Student: The target is a DUF4274 domain-containing protein from Pseudomonas: MHLRPELMPPTFDEPLLTRLTELAEILDGGDPNQTIEQLSEFNRLASTAIEFIEFQGIYGGQDHETWVHAVLSAPYVRRIPDITQDELVELTRRVMEVDGDEASCHFWLMQLKANLSPRVLDLIYWPGEYFGHGDYDRDMTPEKIVEIAMRDEASTK

The starting design is a 92-residue minibinder: SIDPNGLLKVTTEDPASGVRLAIDVKVSPENKEGVELRERLEDIAENGPPSAETIAELMDVAHQLLDLVRKNADDPDLQINIAVVKEPAPPQ

Predicted complex (target, then binder):
């Protein structure tokens, strides 16, 4: 299924991505007092207000290129009032089947959080946490996932 | 677990911090380096206790897979998705 442009991950200027990735690499594991200028440049170029601590990777590191793409993509994640159930199913299918690169899958997961359920990560990856018991069936289809999420979100209004 | 199409899905958590990690990997059988890295992920996930050390080991292999994906950027059958939740699970 084709997705409308608003549901596709944005693209960014390569020199911008390169510079932001370089800055993120310096800031991750850098000295906060010696990297003040790099933090300021990152936030100016990306139009963000990210704090130094947010650049620090978990468990010894992170992929800075993917992270920068996620930071730049965040403003494009928004509620789409006329999104259809078929579109939600396709986003879910692409995430579950890894039908796209890391940046695309992350973007689609964030779109699902905004348009389907704030708990969609749990429903997809940790259904025991979602349903509150450990023996839940993890073989749900994208259609079933969307159906459950839509039902449950309608109930919480 | 691996489905019939070679898609590996692993999840784990560090109970001490509440950090949770999910990794999905698609690799064709002809990509020997990719298959080896996928097998390393599976071994770590199956044998490692839920812990910060297990997450760190998984992340190391996942980053090697991501580097391999980038070397083979036009291969739709070599892909990885890494999901990290850095907050405790909701208290419900």
């Amino acid at each position: 299924m084709h997705l409308r442009p608003e549901l596709m991950p944005p693209t960014f200027d390569e020199p911008l991505l390169t510079r932001l990735t370089e800055l993120a690499e310096i800031l991750d594991g850098g000295d906060p007092n010696q990297t003040i200028e790099q933090l300021s440049e990152f936030n100016r170029l990306a139009s963000t207000a990210i704090e130094f601590i947010e650049f620090q990777g978990i468990y010894g590191g992170q992929d800075h290129e993917t992270w920068v793409h996620a930071v730049l993509s965040a403003p494009y994640v928004r509620r789409i009032p006329d999104i259809t159930q078929d579109e939600l199913v396709e986003l879910t299918r692409r995430v579950m089947e890894v039908d796209g690169d890391e940046a695309s899958c992350h973007f689609w997961l964030m779109q699902l959080k905004a348009n389907l359920s704030p708990r969609v990560l749990d429903l997809i990856y940790w259904p025991g946490e979602y349903f509150g018991h450990g023996d839940y069936d993890r073989d749900m289809t994208p259609e079933k996932i969307v159906e459950i999420a839509m039902r449950d979100e309608a109930s919480t209004k | 677990s691996i489905d019939p199409n070679g898609l590996l899905k692993v999840t784990t958590e560090d109970p001490a911090s509440g950090v949770r990690l999910a990794i999905d990997v698609k690799v064709s059988p002809e990509n020997k380096e990719g298959v080896e890295l996928r097998e390393r992920l599976e071994d770590i996930a199956e044998n490692g206790p839920p812990s910060a050390e297990t997450i760190a080991e998984l992340m190391d292999v996942a980053h090697q897979l991501l580097d391999l994906v980038r070397k083979n950027a036009d291969d739709p059958d070599l892909q990885i998705n890494i999901a990290v939740v850095k907050e405790p699970a909701p208290p419900q």

Where do they meet?

Tutor: The binder's strands cover a largely hydrophobic target patch including V98, L121, Y125 and W126, while its second helix faces the target's Y59 and acidic D63, E65 and E102. Nothing here is measured; all structures and effects on binding are model predictions.

Student: The first round swaps R20E, A56G and I80L into the binder. What happens?

Tutor: R20 forms a salt bridge with target D122 and rests against W126; A56 and I80 only graze the target. The variant is a far poorer predicted binder, with no reliable placement. An acid facing D122 may be repelled, though the other swaps could contribute.

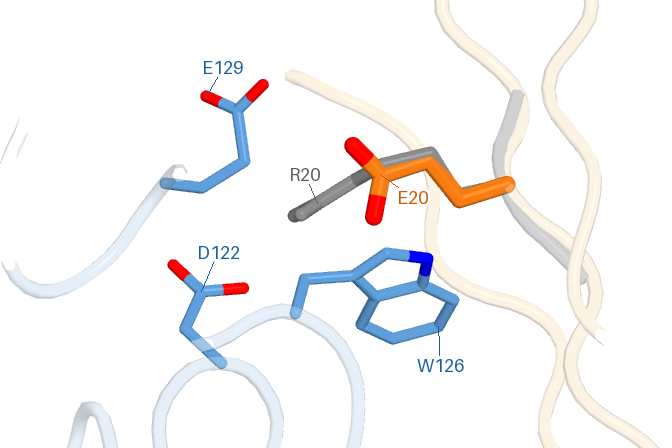
R20E overlaid on the earlier pose, with the old side chain gray, the new one orange and target residues D122, W126 and E129 blue. These views use one predicted model apiece and draw its polar contacts as dashes; the description keeps to bonds found in a majority of the models.

Student: What about R70M with I80L?

Tutor: On the second helix, R70 pairs with target D63 and E65 and hydrogen-bonds to T66. This comes out far behind the baseline, our best design so far, in the prediction, and its docking is uncertain. Losing the salt bridges is a plausible cause, but I80L is common to both rounds.

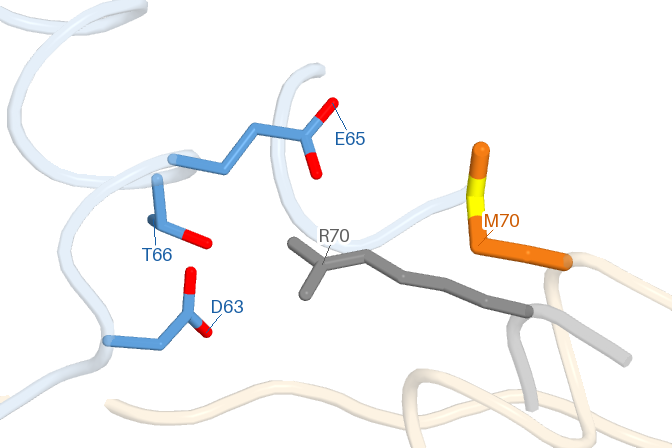
R70M beside target D63, E65 and T66.

Student: And N81R, I82T and P90A?

Tutor: On the fourth strand, N81 touches target V98, C105 and Y125, and the backbone of I82 hydrogen-bonds to E102. Loop residue P90 has no lasting contact. The swaps are predicted to weaken binding. Yet R81 still reaches C105 and Y125, and T82 adds a hydrogen bond to E102, so these contacts offer no clear explanation.

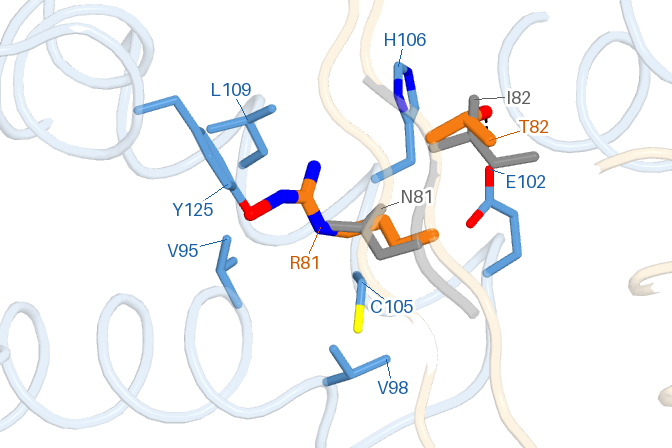
N81R and I82T with target V98, E102, C105 and Y125.

Student: How do L7Y and R70H fare?

Tutor: L7 lies against target E97 and V98, and R70 holds the acidic pair. The variant is far inferior by the score and cannot be placed reliably. Histidine, shorter and mostly neutral, probably replaces arginine poorly, and tyrosine may crowd its neighbours.

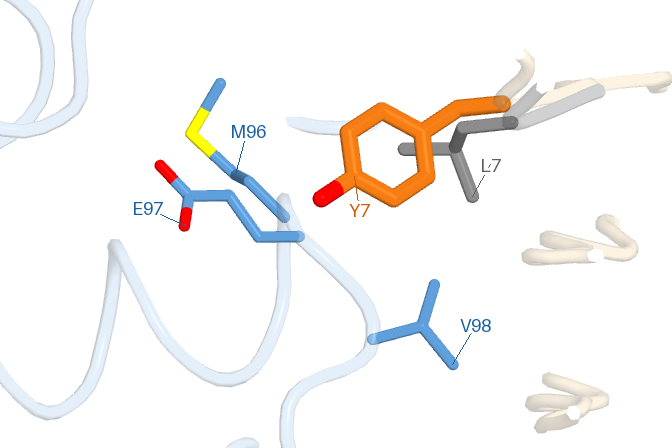
L7Y near target M96, E97 and V98.

Student: What about D24N with R70E?

Tutor: D24 touches target V98 and hydrogen-bonds to Y125, while R70 bridges to D63 and E65. This is predicted to destabilize the complex greatly. N24 still lies against V98 and Y125, but E70 loses steady contact, suggesting that the charge reversal matters.

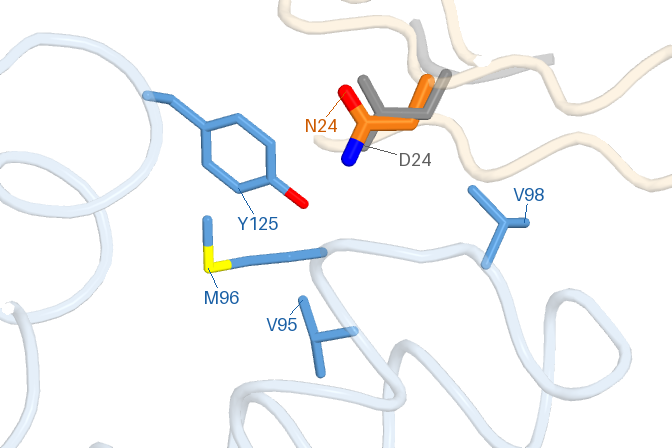
D24N with target V98 and Y125.

Student: And R70E with L66I?

Tutor: L66, a helical turn from R70 and its salt bridges, touches target D63 and E102. The result is a poorer predicted binder. I66 keeps only D63, and E70 sits near target E65, where like charges probably repel.

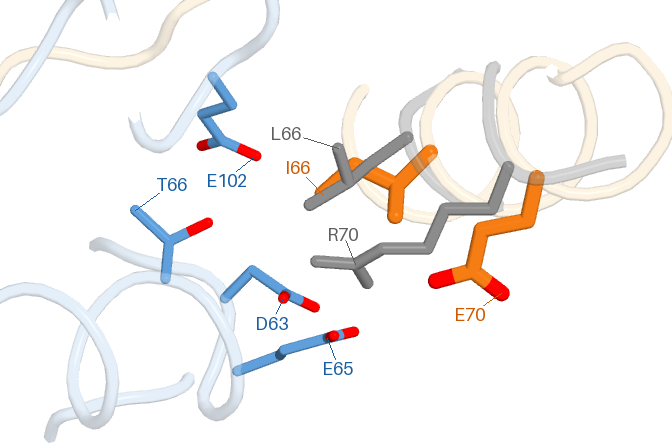
R70E and L66I facing target D63, E65, T66 and E102.

Student: What do A22S and A89K do?

Tutor: A22, on the third strand, nestles against target Y125 and W126; A89 is in a loop without steady contact. The pair is predicted to weaken binding sharply, leaving no dependable pose. A hydroxyl may be costly to bury against those rings, though neither swap appears alone.

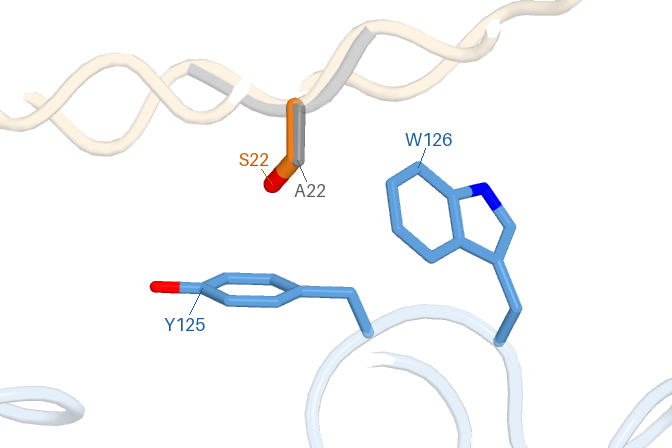
A22S overlaid on the earlier pose, beside target Y125 and W126.

Student: The baseline is still the starting design, then. What about I82V and A83L?

Tutor: I82 bonds through its backbone to target E102, and A83 only brushes L121, Y125 and W126. This comes out ahead in the prediction, and both swaps enter the baseline. V82 keeps the backbone bond, while L83 presses against all three residues and reaches target L109. Leucine likely fills hydrophobic space that alanine leaves empty.

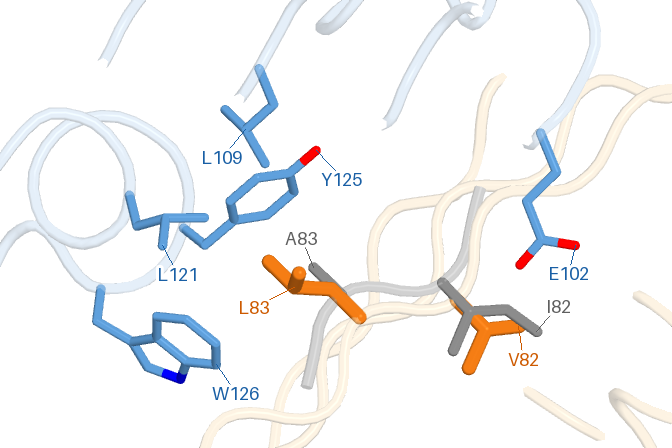
A83L and I82V with target E102, L109, L121, Y125 and W126.

Student: From there, how do R20K, A22R and R70I fare?

Tutor: R20 pairs with target D122, A22 meets Y125 and W126, and R70 pairs with D63 and E65. The variant is a far poorer predicted binder, with an unresolved placement. Arginine may be too bulky at 22, and isoleucine cannot form salt bridges, but the effects can't be separated.

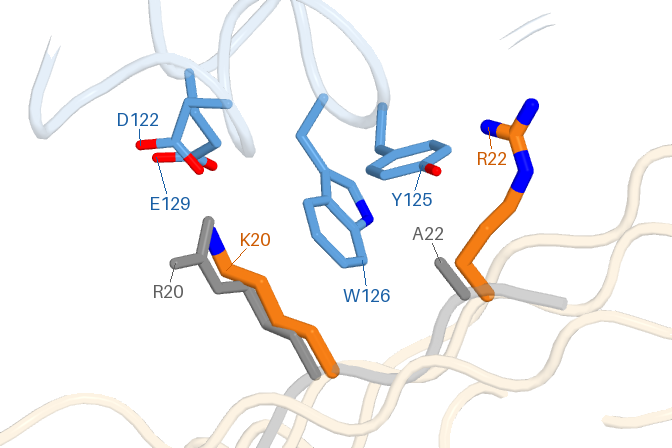
R20K and A22R near target D122, Y125, W126 and E129.

Student: And D14L, Q79E and L83F?

Tutor: In this baseline D14 has no steady contact, Q79 touches target V98, and L83 meets L109, L121, Y125 and W126. The swaps are predicted to strengthen binding, and all three carry forward. The pose shifts: F83 sits among target V95, V98, E102, C105, H106, L109 and Y125, and binder H63 gains a hydrogen bond to the backbone of Y59. Since L14 and E79 make no lasting contact, the ring's fit is the likeliest reason.

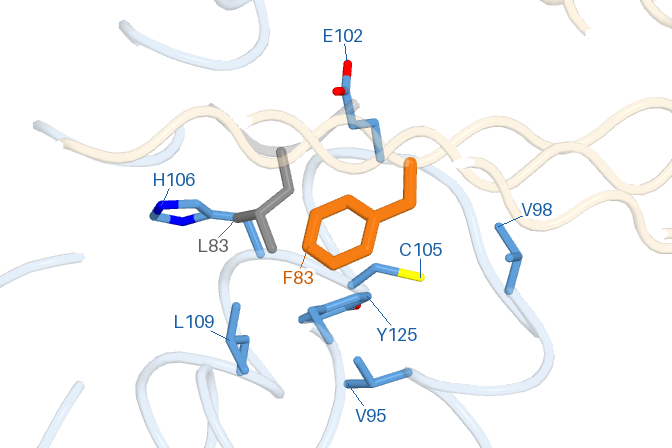
L83F, with the old binder overlaid on the new pose, among target V95, V98, C105, H106, L109 and Y125.

Student: What about L21I, H63Y and N81D?

Tutor: L21 skims target W126, H63 hydrogen-bonds to Y59 and D63, and N81 bonds to the backbone of V98. This is inferior to the new baseline by the score. Y63 bonds to the backbones of Y59, G61 and Q62 but loses D63, and D81 touches V98 without the hydrogen bond. Aspartate lacks asparagine's donor group and may suit this acidic surface poorly.

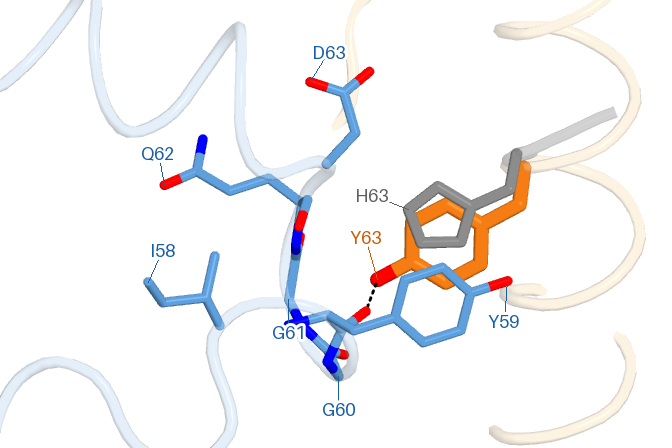
H63Y beside target Y59, G61, Q62 and D63.

Student: What happens with L66R and F83L?

Tutor: L66 touches target D63 and E102, and F83 occupies the pocket around C105. The pair is predicted to destabilize the complex. The pose shifts again, and although R66 forms a salt bridge with E102, L83 reaches only L109 and Y125. Lost packing probably outweighs the new charge pair.

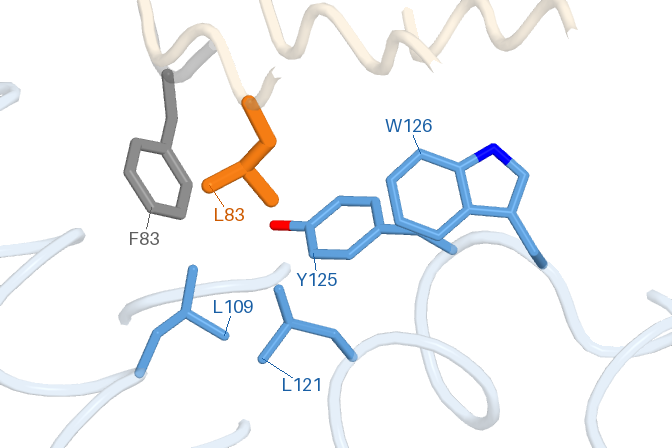
F83L, with the old binder overlaid on the new pose, near target L109, L121, Y125 and W126.

Student: And T12G, H63F and F83N?

Tutor: T12 grazes target W126, H63 bonds to Y59 and D63, and F83 fills its pocket. The variant comes out far behind in the prediction, without a trustworthy pose. Asparagine is probably too small and polar for the pocket, though F63 also gives up side-chain hydrogen bonding, and glycine may loosen the strand.

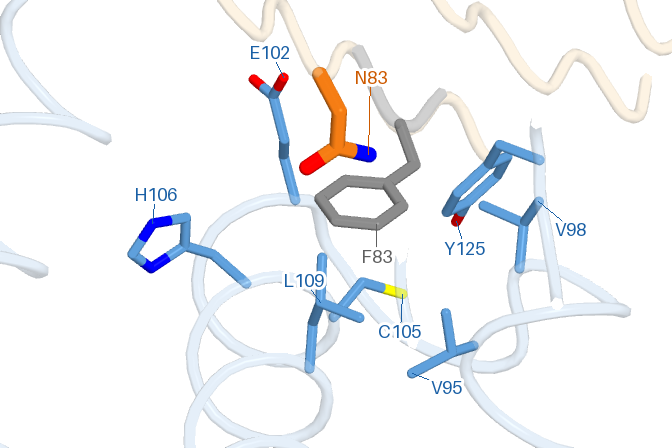
F83N overlaid on the earlier pose, among target V95, V98, C105, L109 and Y125.

Student: How about P15K with N81R?

Tutor: Loop residue P15 has no steady partner, and N81 bonds to the backbone of target V98. This comes out about level in the prediction, so the baseline stays. K15 forms a salt bridge with target E129, and R81 keeps the V98 bond while pairing with D99. Such bridges may be worth little in water, or be offset by lost packing, including binder F83 against Y125.

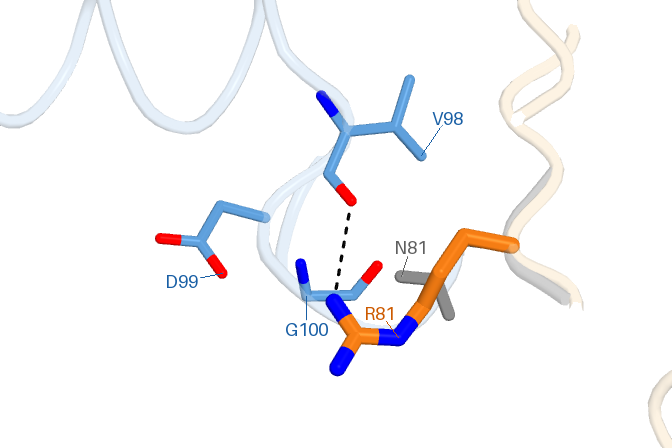
N81R beside target V98, D99 and G100.

Student: What do R20Q, D24G and F83R do?

Tutor: R20 engages target D122 and W126, D24 touches V98, and F83 sits in the pocket. These are predicted to weaken binding greatly, and no reliable pose emerges. Burying a charge at 83 is probably costly, as may be removing the charge at 20 and putting glycine in a strand.

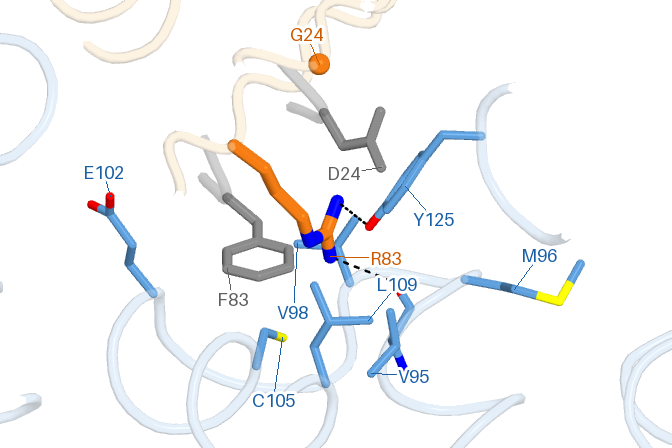
F83R and D24G with target V95, V98, E102, C105, L109 and Y125.

Student: Which design is best overall?

Tutor: The one carrying D14L, Q79E, I82V and A83F, a far better predicted binder than the start, with a confidently modelled interface: SIDPNGLLKVTTELPASGVRLAIDVKVSPENKEGVELRERLEDIAENGPPSAETIAELMDVAHQLLDLVRKNADDPDLEINVFVVKEPAPPQ

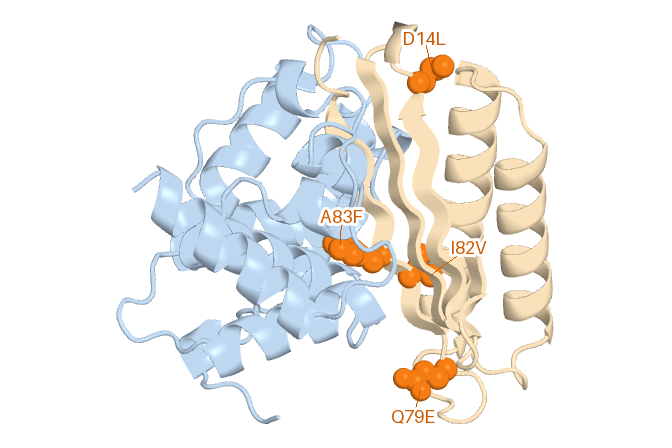
The final complex, with the target pale blue, the binder pale orange and side chains that differ from the start as orange spheres.

Student: So what does this target want from a binder?

Tutor: The predictions favor a large hydrophobic side chain at binder position 83, preferably phenylalanine among those tried, set between target V95, V98, C105, L109 and Y125. Around it, they favor a small alanine at 22 against the target's aromatic rings, and arginines at 20 and 70 facing its acids D122 and D63. They also favor keeping the binder's hydrogen-bonding H63, its nonpolar L7 and L66, and a hydrogen-bond donor at 81.

They disfavor polar or charged residues at 22 and 83, and acids at 20, 70 and 81, while extra salt bridges bring no assured gain. Every round combines swaps, so each single-position preference remains an inference.